Q: The target is a VRR-NUC domain-containing protein, or possibly one domain of it.

Target sequence: MTRMSESELREYRRRHPHLFPEPPAPAPAPAPSAGLPASATNGYASEADFQDAVVRALVERGWTVWQMYRGSQRGGSVWATKGIPDLFAFRAPGLLLWLELKQPGNRPSPAQLERHEELRRAGLPITVAWTLEQVLLAARALSLLVPDEVSP

Starting minibinder: MSRKENIIDLFDEIMEFLESALGSEEYEDDFETAYDILDNIINAFGFSDDQSDFLKKKLRSAMKYGNFEDAREALREYLEEEAQ

Here is the predicted structure of the unmutated complex.
């Protein structure tokens, strides 16, 4: 029923790397911002600070948020699946959202991209976000899809 | 608001977000987030594969040509057709 051609999908693939496996040509990494605030565009000094703010904002809006942990100590302290997204958020009635958080200038690792593809193939919501505004838009989008049961 | 109106409003908000980011060096990151959000909605609410391909193609066209209004109208027409 779609009207668009397969050749437009080929061009689209080049422009949207998160939708396709690792491209052959590496994109240049932006210079690290170690000597500057982590990003003026999202307002947080570190990914950890960004994540803390995201968790607080989601909890304030009725979400339960699990922060994924892995034991990364030398000597193999705990098992963790590599690349698990940073947060798993959920709320009634059965809404869920996986979130991968990045400071601006950073992108998901290959392991993280593999996890994201697994989630998408299973039909589970996964969003990569660089700002709190993006996170809140993603969460609001899912909340708006719940039927409106408000009775005056 | 009805569920249909909420979806239309959300799609409009996504298009406005992308339109405001057009031309920035972060635009592709913003588009990736918008695409993720759209994909989450499509999967959650049972659009057919053909409908989802159509909407995603309209979103990609908006990115390439800046015709965000066409994408908004495509969704609105689709949801009005759903009544029948």
């Amino acid at each position: 029923m779609t009207r668009m051609s397969e050749s437009e999908l080929r061009e689209y693939r080049r422009r949207h790397p998160h939708l396709f496996p690792e491209p052959p040509a590496p994109a240049p990494a932006p210079a690290p911002s170690a000597g500057l605030p982590a990003s003026a565009t999202n307002g947080y000094a570190s990914e950890a600070d960004f994540q803390d703010a995201v968790v607080r904002a989601l909890v304030e809006r009725g979400w339960t948020v699990w922060q994924m942990y892995r034991g990364s100590q030398r000597g193999g302290s705990v098992w963790a699946t590599k690349g698990i997204p940073d947060l798993f958020a959920f709320r009634a009635p059965g809404l869920l959202l996986w979130l991968e958080l990045k400071q601006p200038g950073n992108r998901p690792s290959p392991a993280q991209l593999e996890r994201h593809e697994e989630l998408r193939r299973a039909g589970l919501p996964i969003t990569v976000a660089w700002t709190l505004e993006q996170v809140l838009l993603a969460a609001r989008a899912l909340s708006l899809l719940v039927p409106d049961e408000v009775s005056p | 608001m009805s569920r249909k109106e909420n979806i239309i409003d959300l799609f409009d908000e996504i298009m406005e977000f992308l339109e405001s980011a057009l031309g920035s060096e972060e635009y592709e990151d913003d588009f990736e987030t918008a695409y993720d959000i759209l994909d989450n909605i499509i999967n959650a609410f049972g659009f057919s594969d053909d409908q989802s391909d159509f909407l995603k193609k309209k979103l990609r066209s908006a990115m390439k040509y800046g015709n965000f209004e066409d994408a908004r109208e495509a969704l609105r027409e689709y949801l009005e057709e759903e009544a029948q």

A: Nothing here is measured: every structure and every effect on binding is a model's prediction.

Q: Which better describes the binder's Phe45Tyr variant: a stronger predicted binder than the starting design, our reference, or a weaker one?

A: Neither; it is predicted to bind equivalently, so the reference stays. Either ring, on the binder's second helix, rests against target Leu145, and the added hydroxyl finds no partner. The pose shifts, and binder Ile7 loses touch with Leu145.

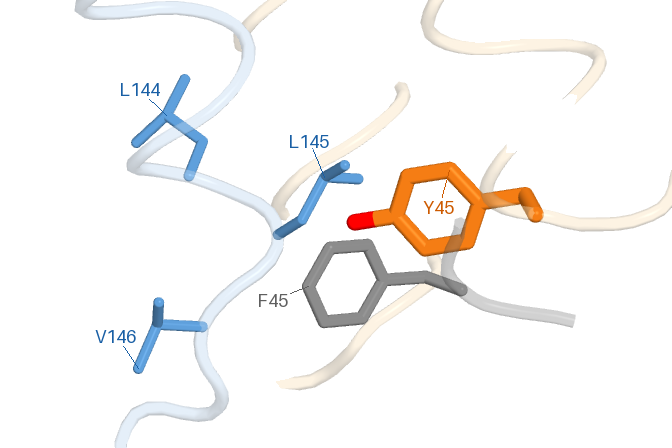
Phe45Tyr near target Leu144, Leu145 and Val146, with the old side chain gray, the new one orange and target residues blue. Throughout, dashed lines are the polar contacts of just the one model drawn; the text goes by what most predictions agree on, which may be fewer bonds.

Q: Does Glu13Phe/Asp36Lys/Asp50Asn strengthen or weaken the modelled complex?

A: It weakens it, and no reliable placement emerges. In the reference, Glu13 on the first helix pairs with target Arg140, and Asp36 on the second with target Arg120; Asp50 has no lasting contact. Removing both acids and putting lysine near an arginine plausibly hurts, but the blame can't be divided.

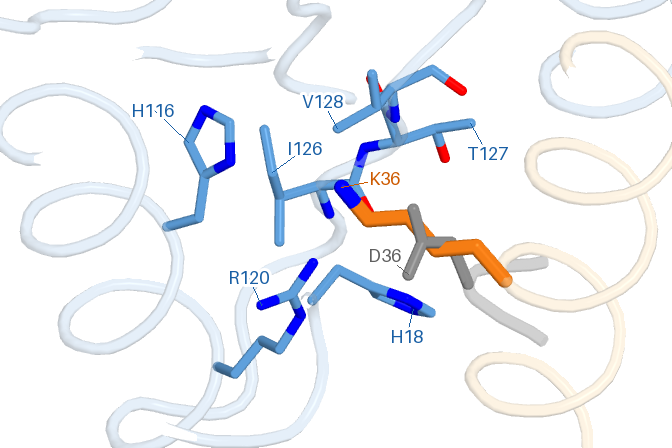
Asp36Lys overlaid on the earlier pose, near target Arg120, Thr127 and Val128.

Q: Is Lys64Glu predicted to make the binder bind better?

A: No, binding stays about the same. Neither residue at this third-helix position holds on to the target, which may be why the charge reversal is tolerated. The pose adjusts, bringing binder Glu32 against target Trp130, but the reference stands.

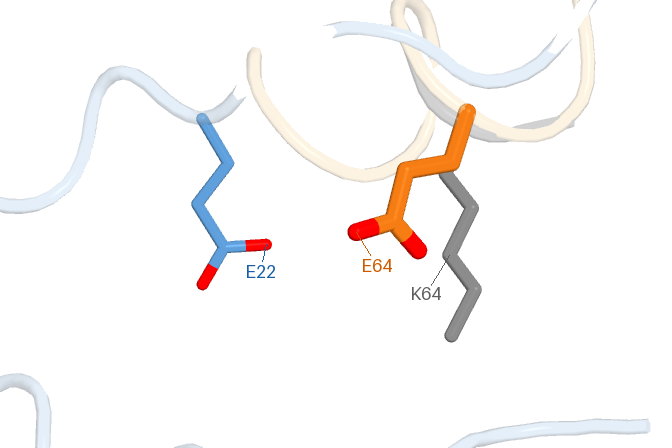
Lys64Glu near target Glu22, with the old binder overlaid on the new pose.

Q: Say whether Glu13Lys raises predicted binding.

A: It doesn't; it lowers it, leaving the binding mode uncertain. Glu13 lies against target Leu137 and forms a salt bridge with Arg140. Lysine would turn that attraction into repulsion, the likely reason this substitution alone does harm.

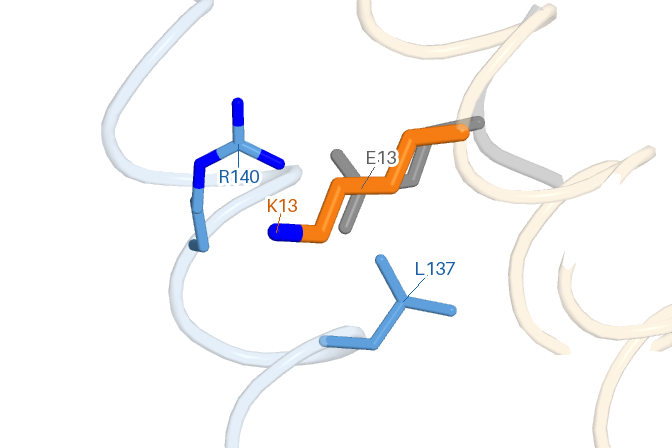
Glu13Lys overlaid on the earlier pose, beside target Leu137 and Arg140.

Q: If the reference acquires Asn40Thr/Ile41Met/Phe45Thr, which direction would binding move?

A: Downward, the model suggests, with no dependable pose. Binder Asn40 normally touches a target strand near Pro125, hydrogen-bonding to Thr127 and the Ile126 backbone. Binder Ile41 covers target Ala141 and Leu145, and Phe45 also meets Leu145. Polar and greasy contacts are altered together, so no single culprit stands out.

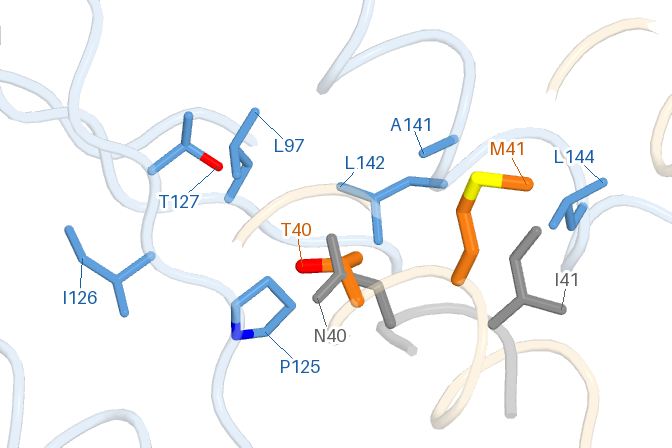
Asn40Thr and Ile41Met near target Pro125, Ile126, Thr127 and Ala141.

Q: Is the Asn40Ile variant a stronger or weaker predicted binder than the reference?

A: A weaker one, and the model can't place it with confidence. Isoleucine is close to asparagine in size, but its side chain cannot hydrogen-bond. The amide's bonds to target Ile126 and Thr127 probably help position the binder's second helix.

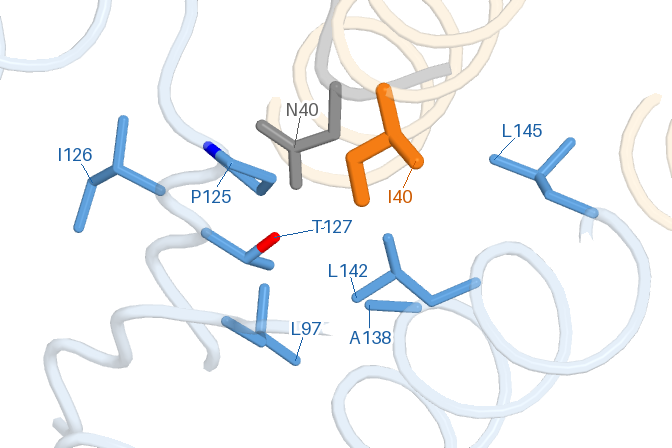
Asn40Ile beside target Pro125, Ile126 and Thr127.

Q: Does Ile7Leu/Glu13Leu/Asn40Glu strengthen or weaken the predicted complex?

A: It weakens it, again without a trustworthy pose. The substitutions reshape the side chain touching target Leu145, remove the charge facing Arg140, and replace the amide at position 40 with an acid that cannot donate hydrogen bonds. Any could contribute, though every replacement of Asn40 so far accompanies a decline.

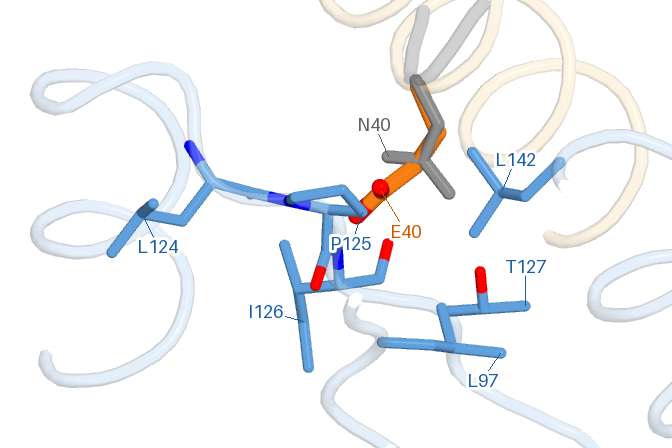
Asn40Glu overlaid on the earlier pose, near target Pro125, Ile126 and Thr127.

Q: Does Glu13Asp/Glu32Gln/Ile37Val make the binder bind better in the model?

A: No, binding stays about the same, and so does the reference. The shorter Asp13 still reaches target Arg140, and Val37 still covers Leu137 and Ala138. Gln32 gives up the salt bridge to target Arg107 and leans on Trp130, while binder Ile7 slips off Leu145. That bridge looks dispensable, although effects could cancel.

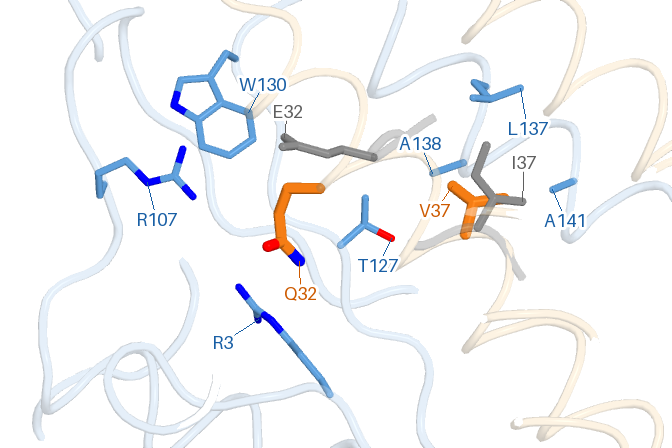
Ile37Val and Glu32Gln near target Arg107, Trp130, Leu137 and Ala138.

Q: Say whether Glu32Lys raises computed binding.

A: It does, by a large margin, and this becomes the reference. On the second helix, Lys32 abandons the salt bridge to target Arg107 and lies against Val128 and Trp130, close to the like-charged Arg120. The pose shifts, and binder Glu13 leaves Leu137. Lysine's long hydrocarbon stem may suit this patch, but glutamate and glutamine also reach Trp130 in earlier steps without benefit, so the contacts don't fully explain the gain.

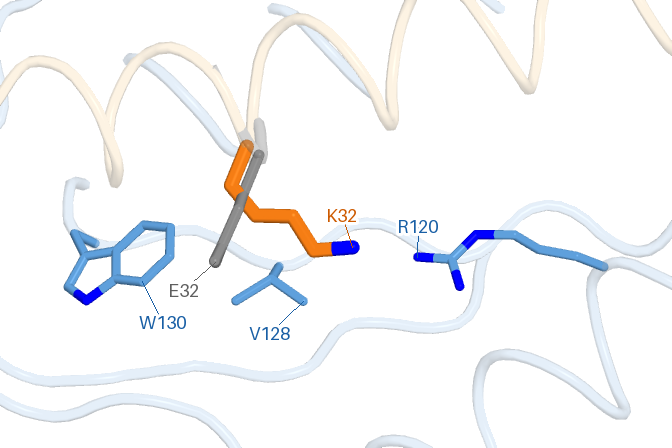
Glu32Lys near target Arg120, Val128 and Trp130, with the old binder overlaid on the new pose.

Q: Suppose the reference acquires Thr33Ser. Which way would binding move?

A: Upward, by prediction, and the substitution is carried forward. Serine keeps threonine's hydrogen bond to the target's Val128 backbone and still touches Gln134, though it no longer hydrogen-bonds there. It also gains contact with Trp130. Dropping a methyl group may let the helix settle more comfortably.

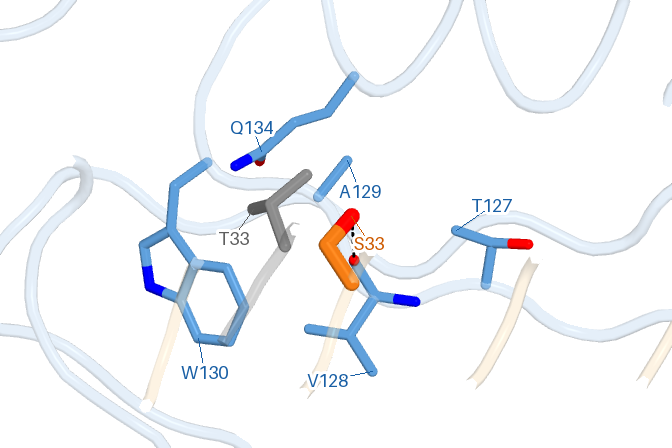
Thr33Ser beside target Val128, Trp130 and Gln134.

Q: Which describes Glu13Asp/Phe17Tyr/Asp36Gln: a stronger predicted binder than the reference, or a weaker one?

A: A much weaker one, with no convincing placement. Binder Phe17 has no steady contact to lose, and Asp13 appears tolerated in an earlier step. Suspicion falls on replacing Asp36, which pairs with target Arg120, touches Thr127 and hydrogen-bonds to the Val128 backbone. Glutamine lacks its charge, but this step doesn't isolate that effect.

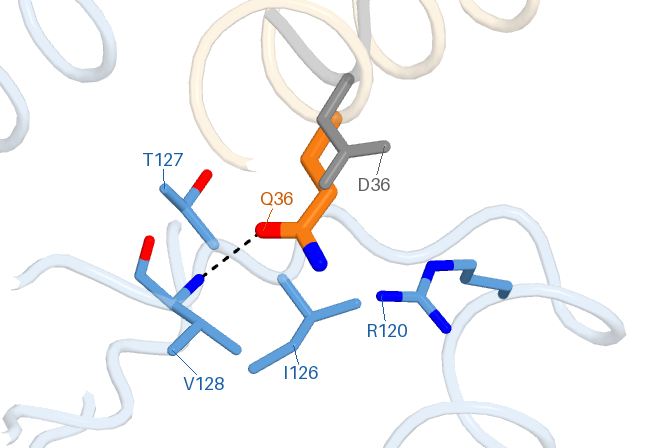
Asp36Gln near target Arg120, Thr127 and Val128.

Q: Does Asn6Arg/Phe17Tyr/Glu82Val strengthen or weaken the modelled complex?

A: It strengthens it, and all three enter the reference. On the first helix, Arg6 keeps asparagine's contact with target Leu144 and adds a salt bridge to Asp148, while Tyr17 can hydrogen-bond to Gln134, as phenylalanine cannot. Position 82, on the fourth helix, makes no lasting contact either way. In the shifted pose, binder Arg3 meets Leu144 and Ile7 leaves Leu145. The new polar links are plausible causes, but no substitution can take sole credit.

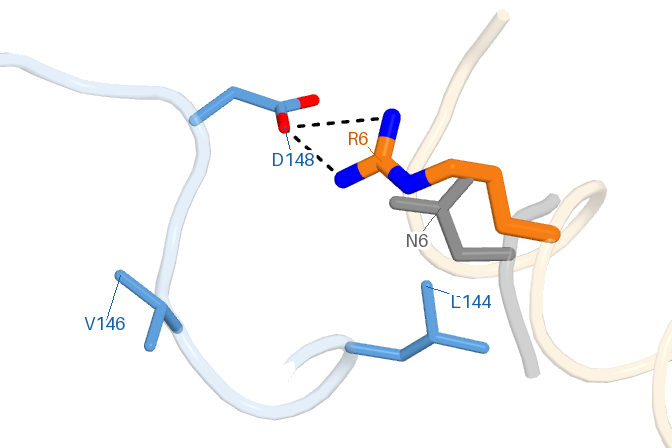
Asn6Arg near target Leu144 and Asp148, with the old binder overlaid on the new pose.

Q: Is Glu13Asp/Phe54Tyr/Ala74Glu expected to improve binding?

A: No, it is predicted to bind worse. Asp13 retains the bridge to target Arg140, and binder positions 54 and 74 stay out of the interface. As the pose moves, binder Tyr17 settles against Gln134, while Arg3 stops resting on Leu144 and Leu145. That loss may matter, but the contacts don't reveal which substitution causes it.

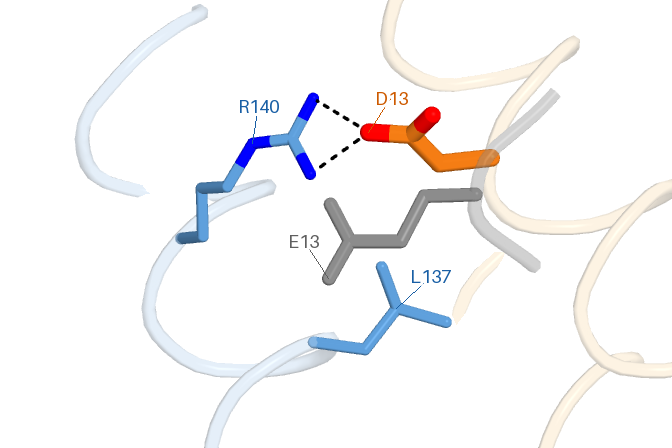
Glu13Asp near target Leu137 and Arg140, with the old binder overlaid on the new pose.

Q: Say whether Asp29Tyr/Asp36Gln/Ala74Glu raises predicted binding.

A: It doesn't; it lowers it sharply. Tyr29, on the second helix, still touches target Trp130 but trades the Arg107 salt bridge for contact with Pro104 and a hydrogen bond to the Gly105 backbone. Gln36 keeps its backbone bond to Val128 but loses the Arg120 bridge, and position 74 remains uninvolved. Contacts rearrange elsewhere too, with binder Ser33 leaving Trp130. The new ones apparently cannot replace the lost charge pairs.

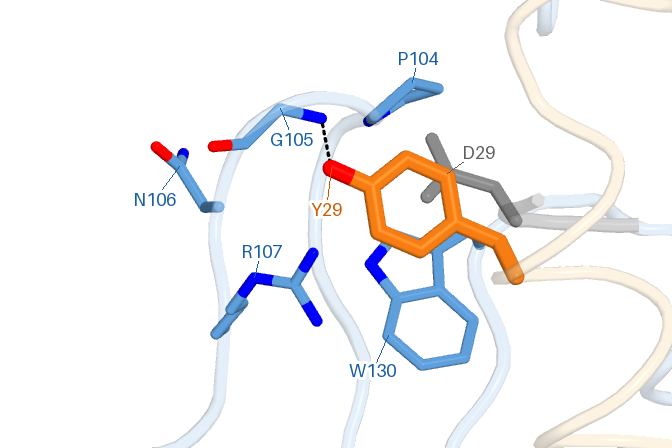
Asp29Tyr near target Pro104, Gly105, Arg107 and Trp130.

Q: If the reference takes on Arg3Phe/Tyr17Asn/Ser33Trp, where would binding go?

A: Steeply downward, the model predicts. Phe3 still meets target Leu145 but loses arginine's hydrogen bond to its backbone and the contact with Leu144. Asn17 loses the Gln134 bond and only grazes Glu133 and Leu137. Trp33 gives up Val128 and Trp130, lying against Leu137 and Gln134 and bonding to the latter's backbone. Its bulk may displace the helix, consistent with serine's advantage over threonine, though the other substitutions could share the blame.

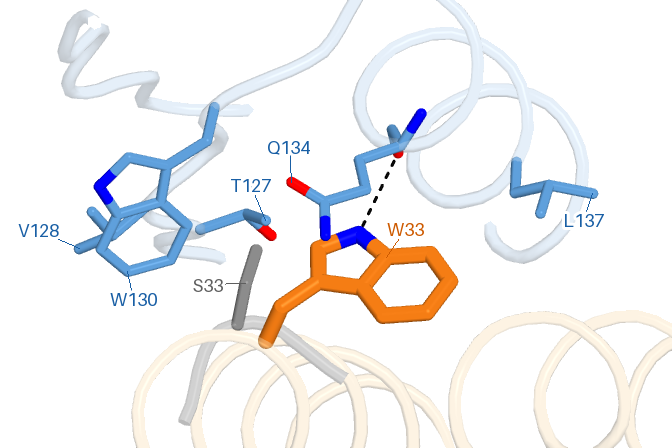
Ser33Trp near target Val128, Trp130, Gln134 and Leu137, with the old binder overlaid on the new pose.

Q: Is Lys32Glu/Phe54Glu/Asp70Lys a stronger or weaker predicted binder than the reference?

A: A weaker one. Glu32 keeps contact with target Trp130 and regains the Arg107 bridge, but binder Glu28 loses its own bridge to that arginine, so the acids may simply compete. Positions 54 and 70 have no steady target contact, though a charge replacing Phe54 could disturb the fold. The result fits the earlier preference for Lys32 without isolating it.

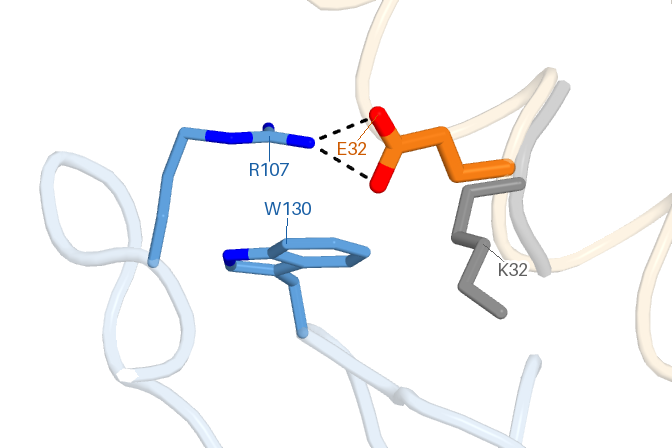
Lys32Glu near target Arg107 and Trp130, with the old binder overlaid on the new pose.

Q: Does Lys32Pro/Asp50Ser/Glu81Met strengthen or weaken the computed complex?

A: It weakens it greatly, and the pose becomes unreliable. Of the original residues, only Lys32 steadily touches the target, at Trp130. Proline lacks its reach and cannot donate the backbone hydrogen bond a helix needs, making it the likeliest cause, though not a proven one.

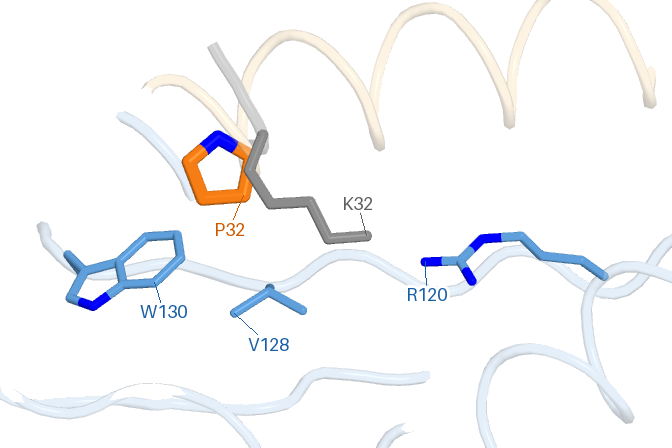
Lys32Pro overlaid on the earlier pose, near target Arg120, Val128 and Trp130.

Q: Does Asp29Tyr alone make the binder bind better in the model?

A: No, it binds far worse. Tyrosine again reaches target Pro104, Gly105 and Trp130 at the cost of the Arg107 bridge. Binder Ser33 leaves Trp130, and Arg3 stops lying against Leu144 and Leu145. A compact acid seems to suit this spot better than a ring. This substitution could account for the earlier Asp29Tyr/Asp36Gln/Ala74Glu decline by itself, leaving the cost of Asp36Gln unresolved.

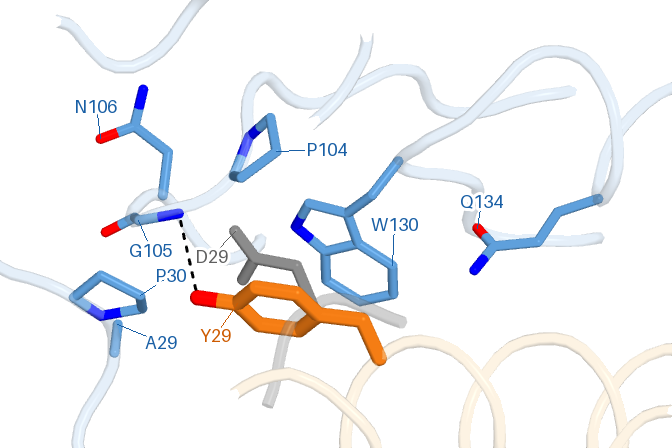
Asp29Tyr beside target Pro104, Gly105 and Trp130.

Q: Which design comes out best overall?

A: The one carrying Asn6Arg/Phe17Tyr/Glu32Lys/Thr33Ser/Glu82Val, predicted to bind far better than the start, with a confidently modelled interface.

Final sequence: MSRKERIIDLFDEIMEYLESALGSEEYEDDFKSAYDILDNIINAFGFSDDQSDFLKKKLRSAMKYGNFEDAREALREYLEEVAQ

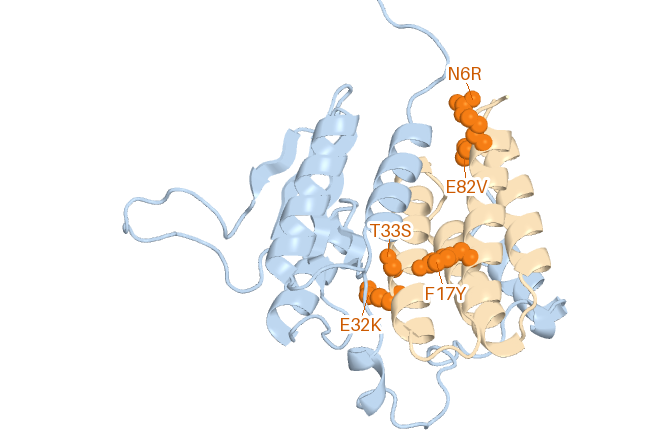
The whole final complex, with the target pale blue, the binder pale orange and side chains that differ from the start as orange spheres.

Q: What does this target want from a binder?

A: The predictions favor an interface carried by the binder's first two helices. On the second, single substitutions support an acid at 29 for target Arg107, lysine at 32 beside Trp130, a small serine at 33 for the Val128 backbone, and asparagine at 40 for Ile126 and Thr127. Asp36, facing Arg120, looks worth keeping, though it is never changed alone.

On the first helix, they favor an acid at 13 for target Arg140 and, on joint evidence only, Arg6 for Asp148 and Tyr17 for Gln134, with Arg3 holding Leu144 and Leu145. Hydrophobic side chains at binder positions 7, 10, 14, 37, 41 and 45 cover the target's helical face from Leu137 to Leu145.

The predictions argue against a positive charge at 13, tyrosine at 29 and replacing Asn40, and less directly against proline at 32, bulk at 33 and losing the acid at 36.